A nanobody against N(4)-acetylcytidine amidohydrolase

The target is N(4)-acetylcytidine amidohydrolase from Pasteurella multocida. The site considered here spans strands, loops and helices, and mixes hydrophobic side chains with polar and charged ones.

Target sequence: MDSNKITFFTRFEQDILAGRKTITIRDKSESSFQPNQILAVYTNETDRFFANIKVLSVTPIHFEALSEAHAQQENMTLPELRQVIKEIYPQEDCFWVIAFELVD

The binder is a 119-residue nanobody, starting from this sequence: DVQLVESGGGLVQAGGSLRLSCAASGFTFSLLYMYWGRQAPGKGREWVSGIGPKGGNPAYAKSVKGRFTISRDNAKNTLYLQMNNLKPEDTALYYCARPRSLDSGPGYWGQGTQVTVSS

All structures and effects on binding are computed predictions rather than measurements. Numbering runs sequentially along each chain, without an antibody scheme. Residues belong to the binder unless assigned to the target, and CDR1 to CDR3 are its recognition loops.

The starting design, the current lead at the outset, has no reliable placement on the target, so its contacts are unknown. The first variant, Tyr33→Gln/Pro99→Tyr/Ser104→Leu, removes an aromatic ring from CDR1 and enlarges two CDR3 residues. Against the lead, the predicted outcome is a loss. Placement remains uncertain, leaving no contacts to explain it.

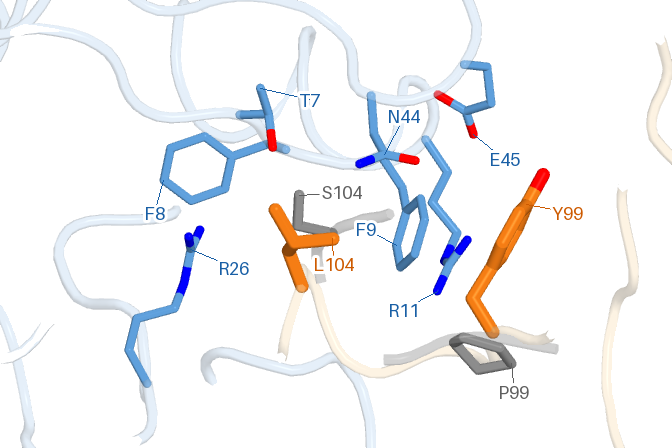
Ser104→Leu and Pro99→Tyr, with old side chains gray, new ones orange, and target residues, including Thr7, Phe9 and Asn44, blue. Throughout, dashed lines are the polar contacts of just the one model drawn; only those that persist from model to model count as bonds in the text.

Tyr35→Met/Asp103→Ser exchanges a CDR1 ring for a flexible side chain and removes a negative charge from CDR3. The resulting nanobody is expected to bind about as tightly as the current lead. It too lacks a dependable orientation and is set aside.

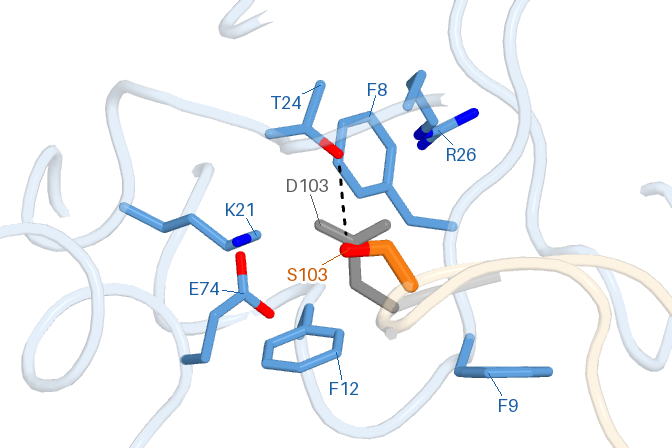
Asp103→Ser with target Phe9, Lys21 and Thr24.

Phe27→Gly/Arg100→Gly/Asp103→His strips a large side chain from each of CDR1 and CDR3 and replaces an acid with histidine. In short, the prediction is worse binding. No trustworthy interface emerges, although glycines may make the loops costlier to order.

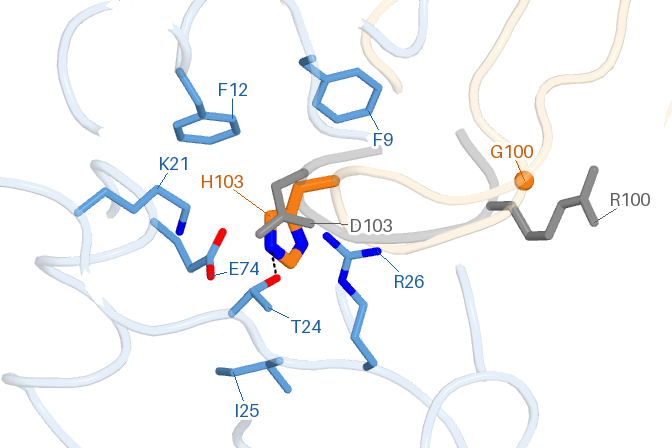
Asp103→His and Arg100→Gly with target Phe9, Lys21 and Glu74.

Pro99→Tyr/Leu102→His/Asp103→Ser removes a backbone constraint, an aliphatic side chain and a charge from CDR3. Its modelled binding underperforms the current lead. With the complex still undefined, the cause cannot be located.

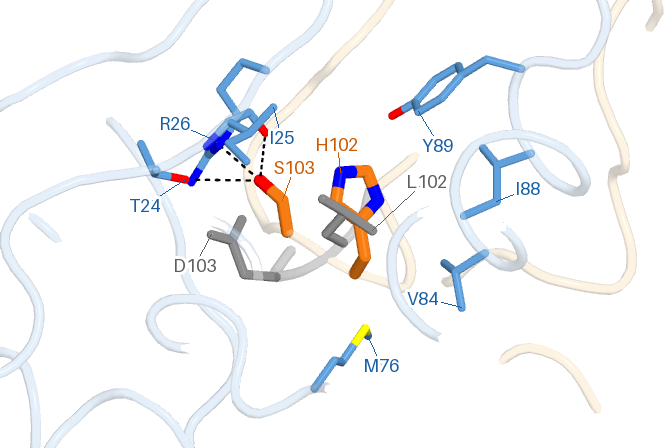
Leu102→His and Asp103→Ser with target Thr24, Ile25 and Ile88.

Phe27→Tyr/Ser101→Ile adds a hydroxyl to CDR1 and a branched hydrocarbon to CDR3. The computed outcome is a slight loss relative to the current lead, again without reliable contacts to interpret.

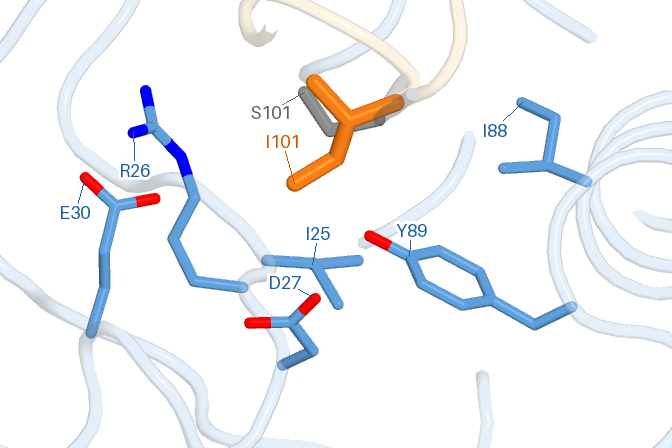
Ser101→Ile with target Ile25, Arg26 and Tyr89.

Arg98→Lys/Asp103→Gln/Ser104→Phe keeps a positive charge in CDR3, neutralizes an acid and introduces a ring. This variant is predicted to bind about as tightly as the current lead, and its position on the target stays unsettled.

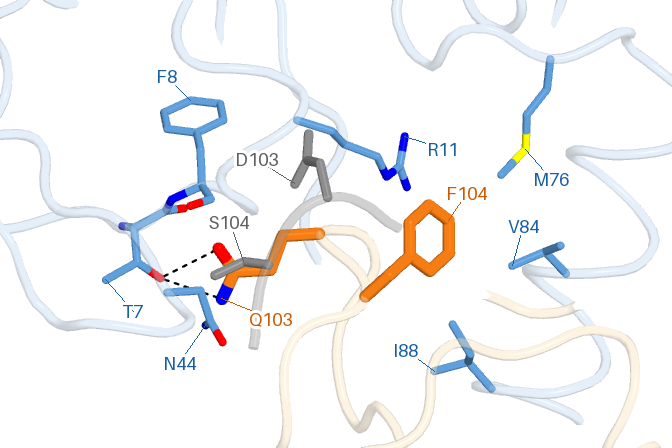
Asp103→Gln and Ser104→Phe with target Thr7, Phe8 and Asn44.

Thr28→Lys/Leu31→Lys/Ser101→Leu makes CDR1 more positive and CDR3 more hydrophobic. The expectation is essentially no change in binding. The added charges do not establish a preferred orientation.

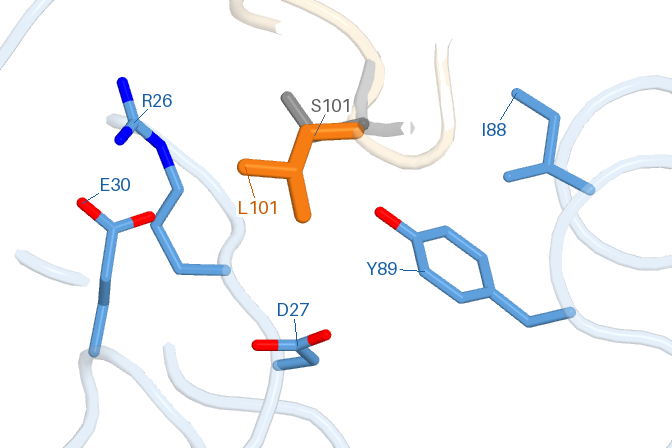
Ser101→Leu with target Arg26, Ile88 and Tyr89.

Thr28→His/Arg100→Val/Asp103→Trp puts an imidazole in CDR1 and trades two CDR3 charges for hydrophobic groups. Its computed binding parallels that of the current lead. The extra nonpolar surface finds no definite partner.

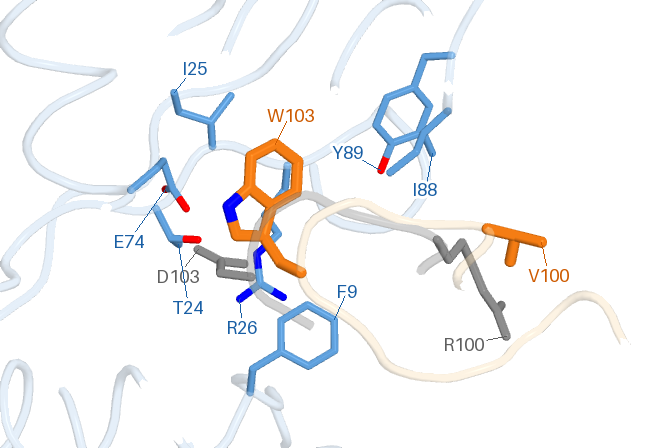
Asp103→Trp and Arg100→Val with target Phe9, Ile25 and Ile88.

Phe27→Arg/Pro99→Ile replaces a CDR1 ring with a cation and frees the CDR3 backbone from a proline. The predicted outcome is probably a loss against the current lead, with no dependable structure to show why.

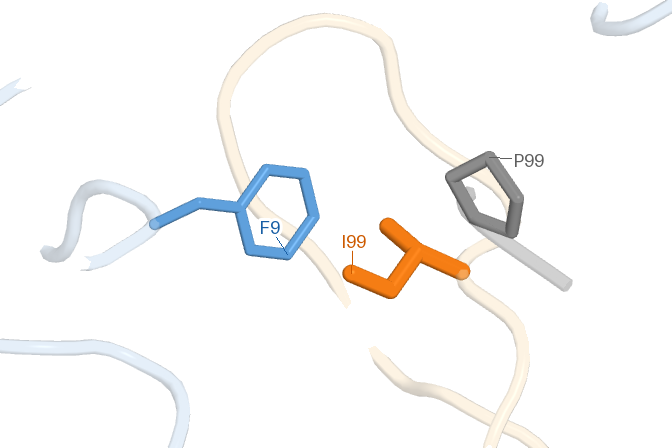
Pro99→Ile with target Phe9.

Tyr35→Trp/Leu102→Ile enlarges a CDR1 aromatic and shifts the branching of a CDR3 side chain. The result is modelled as binding about as tightly as the current lead. Placement is still doubtful, and the starting sequence remains the lead.

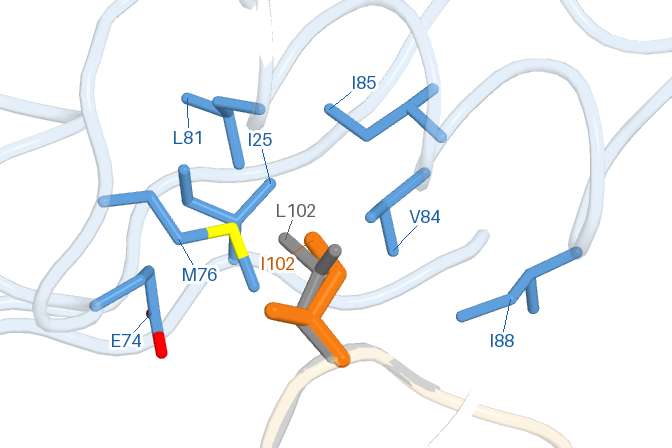
Leu102→Ile with target Ile25, Leu81 and Ile85.

Arg100→Lys/Ser104→Asp exchanges one cation for another and adds an acid, at CDR3 positions whose contacts are so far unknown. In brief, better binding is predicted, and the variant becomes the current lead. The nanobody now takes a defined position. Asp104 hydrogen-bonds to target Thr7 and Asn44, rests against that threonine and forms a salt bridge with target Arg26, though it lies near the like charge of target Glu30. Lys100 only grazes target Ile88 and Tyr89. The polar network may help locate the loop, but the replacements are not tested separately.

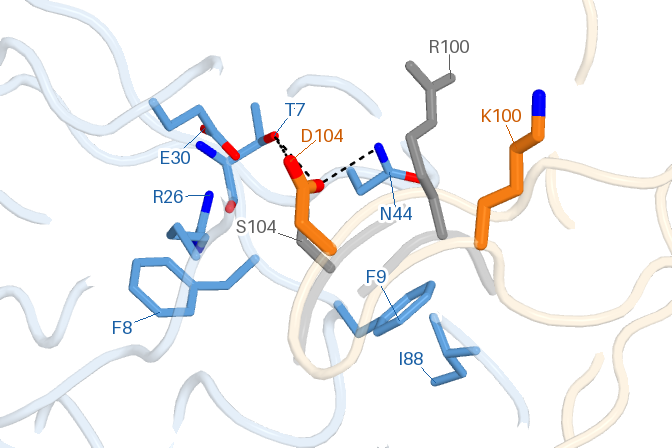
Ser104→Asp and Arg100→Lys with target Thr7, Arg26, Asn44 and Ile88.

Pro99→Gln/Ser101→Gly/Asp104→Ser also alters CDR3. In the lead, Pro99 lies against target Phe9, Ser101 brushes target Phe9, Ile88 and Tyr89, and Asp104 holds the network just described. The variant's predicted binding far outperforms the current lead, and all three replacements are carried forward.

Gln99 reaches target Ile88 as well as Phe9, while Gly101 remains marginal. The restored Ser104 keeps the hydrogen bonds to target Thr7 and Asn44 and adds one to the threonine's backbone, shedding both the salt bridge and the nearby repulsion. Elsewhere, Leu31 meets target Glu87 and framework Trp47 meets target Thr46, while Lys54 in CDR2 loses a salt bridge with target Glu80. Neither lost ion pair appears essential. A more pliable CDR3 plausibly fits better, although no single replacement can take the credit.

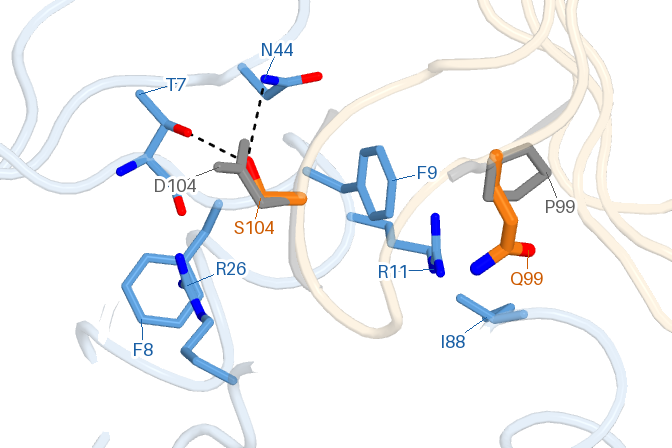
Asp104→Ser and Pro99→Gln with target Thr7, Phe9, Asn44 and Ile88.

Phe27→Tyr/Lys100→Val/Leu102→Asn changes one CDR1 and two CDR3 residues. Phe27 skims target Glu87 and Lys100 skims target Ile88 and Tyr89, whereas Leu102 nestles among target Ile25, Glu74, Leu81 and Ile85. Against the current lead, the computed outcome is a large loss. Asn102 gives up that packing for hydrogen bonds to target Glu74 and the backbone of target Ile25. Asp103 gains contacts, including a salt bridge with target Arg26, but Tyr35 loses its hold on target Phe9 and Arg11, and Trp47 on target Thr46. A polar amide in a largely aliphatic pocket is the likely cost. This agrees with the earlier variants carrying histidine (worse) and isoleucine (unchanged), though none isolates position 102.

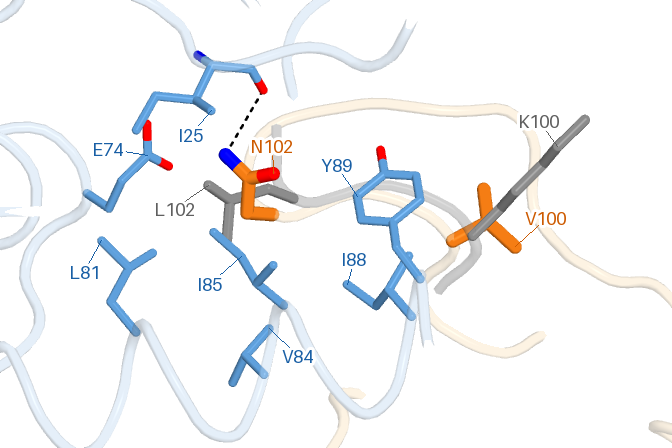
Leu102→Asn and Lys100→Val with target Ile25, Glu74, Leu81 and Ile85.

Thr28→Asn/Ser104→Leu replaces two hydroxyl-bearing residues. Thr28 in CDR1 touches target Glu87 and hydrogen-bonds to it through both side chain and backbone, while Ser104 bonds to target Thr7 and Asn44. The resulting nanobody is predicted to bind more loosely than the current lead. Asn28 keeps the packing and backbone bond but loses the side-chain bond, and Leu104 merely leans on target Asn44. Tyr33 and Pro106 gain packing, while Tyr35, Trp47 and Gln99 each lose an interaction. The new packing probably fails to repay the missing hydrogen bonds.

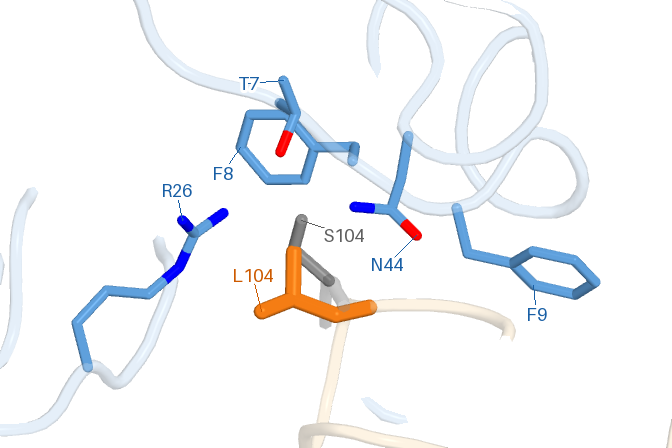
Ser104→Leu with target Thr7, Arg26 and Asn44.

Tyr33→Trp/Lys54→Arg changes a CDR1 ring that lies against target Arg11 and a CDR2 cation that scarcely reaches target Glu80. The prediction amounts to no change in binding, and the lead stays. Trp33 preserves the packing, and Arg54 forms a salt bridge with target Glu80. Such a pair may return little more than it costs to remove water from its charges, although the two replacements could also offset each other.

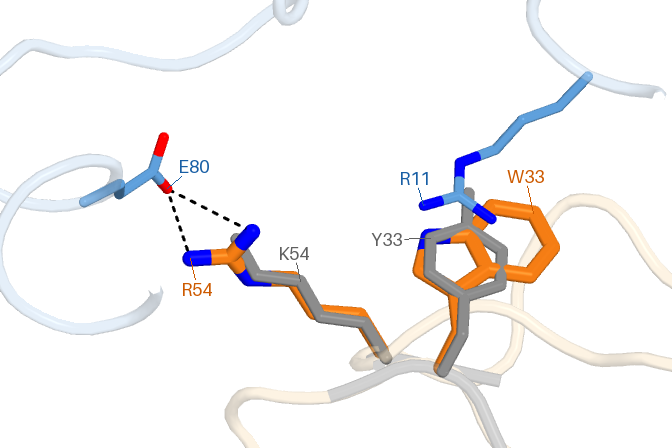
Tyr33→Trp and Lys54→Arg with target Arg11 and Glu80.

Leu31→Met/Tyr33→Arg/Lys100→Ile alters the CDR1 leucine resting on target Gln83 and Glu87, the ring beside target Arg11 and the lightly engaged CDR3 lysine. Its modelled binding falls far below that of the current lead. The nanobody can no longer be placed reliably, so the new contacts are unknown. Repulsion between Arg33 and target Arg11 is a reasonable suspicion, but the other replacements may contribute.

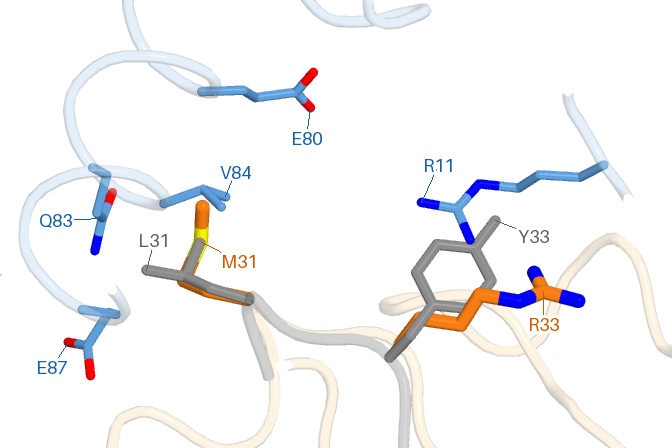
Leu31→Met and Tyr33→Arg with target Arg11, Gln83 and Glu87.

Leu31→Ile/Tyr33→Trp/Pro106→Ile changes the same CDR1 pair, along with a CDR3 proline that contacts target Phe9 and Asn44. The predicted outcome is a large gain over the current lead, and the variant takes its place. Ile31 still meets target Gln83 and Glu87, Trp33 lies against target Arg11, and Ile106 retains only target Phe9. Ser104 now touches target Asn44 without a hydrogen bond. These similar contacts do not explain so large a gain. Since Trp33 also appears in a neutral variant, a better fit from the isoleucines, or from the combination, is possible.

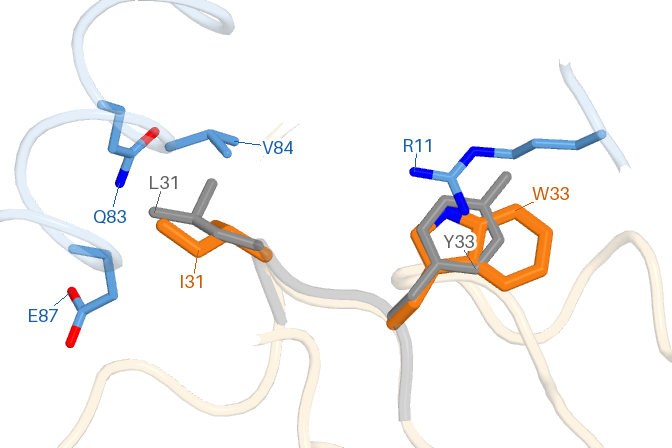
Leu31→Ile and Tyr33→Trp with target Arg11, Gln83, Val84 and Glu87.

This variant is the best design overall, with a confidently modelled interface and far better predicted binding than the start. It carries Leu31→Ile/Tyr33→Trp/Pro99→Gln/Arg100→Lys/Ser101→Gly/Pro106→Ile.

Final sequence: DVQLVESGGGLVQAGGSLRLSCAASGFTFSILWMYWGRQAPGKGREWVSGIGPKGGNPAYAKSVKGRFTISRDNAKNTLYLQMNNLKPEDTALYYCARQKGLDSGIGYWGQGTQVTVSS

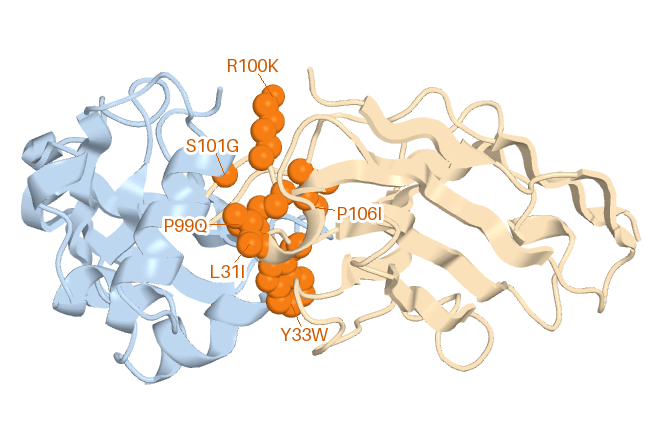
The whole final complex, with the target pale blue, the binder pale orange and side chains that differ from the start as orange spheres.

The predictions favor a binder whose CDR3 combines hydrophobic packing with well-placed polar groups. An aliphatic residue at 102 suits target Ile25, Leu81 and Ile85, while Gln99 and Ile106 join Tyr35 around target Phe9. A small hydrogen-bonding residue at 104 suits target Thr7. Asp103 pairs with target Lys21 and hydrogen-bonds to target Thr24 and, backbone to backbone, to target Phe9, despite the nearby charge of target Glu74. Lys100 and Gly101 make little contact and may act through loop shape.

In CDR1, the favored pattern is a hydroxyl at 28 for target Glu87, branched hydrophobic residues at 31 and 32 along the target helix bearing Gln83, Glu87 and Ile88, and an aromatic ring at 33 against target Arg11. Framework Trp47 extends the interface to target Glu45 and Thr46. With the caution that every replacement comes in combination, the predictions argue against a polar residue at 102, leucine at 104, a positive charge at 33 and bulky hydrophobic residues at 99, and they give little reason to pursue extra salt bridges at the expense of fit.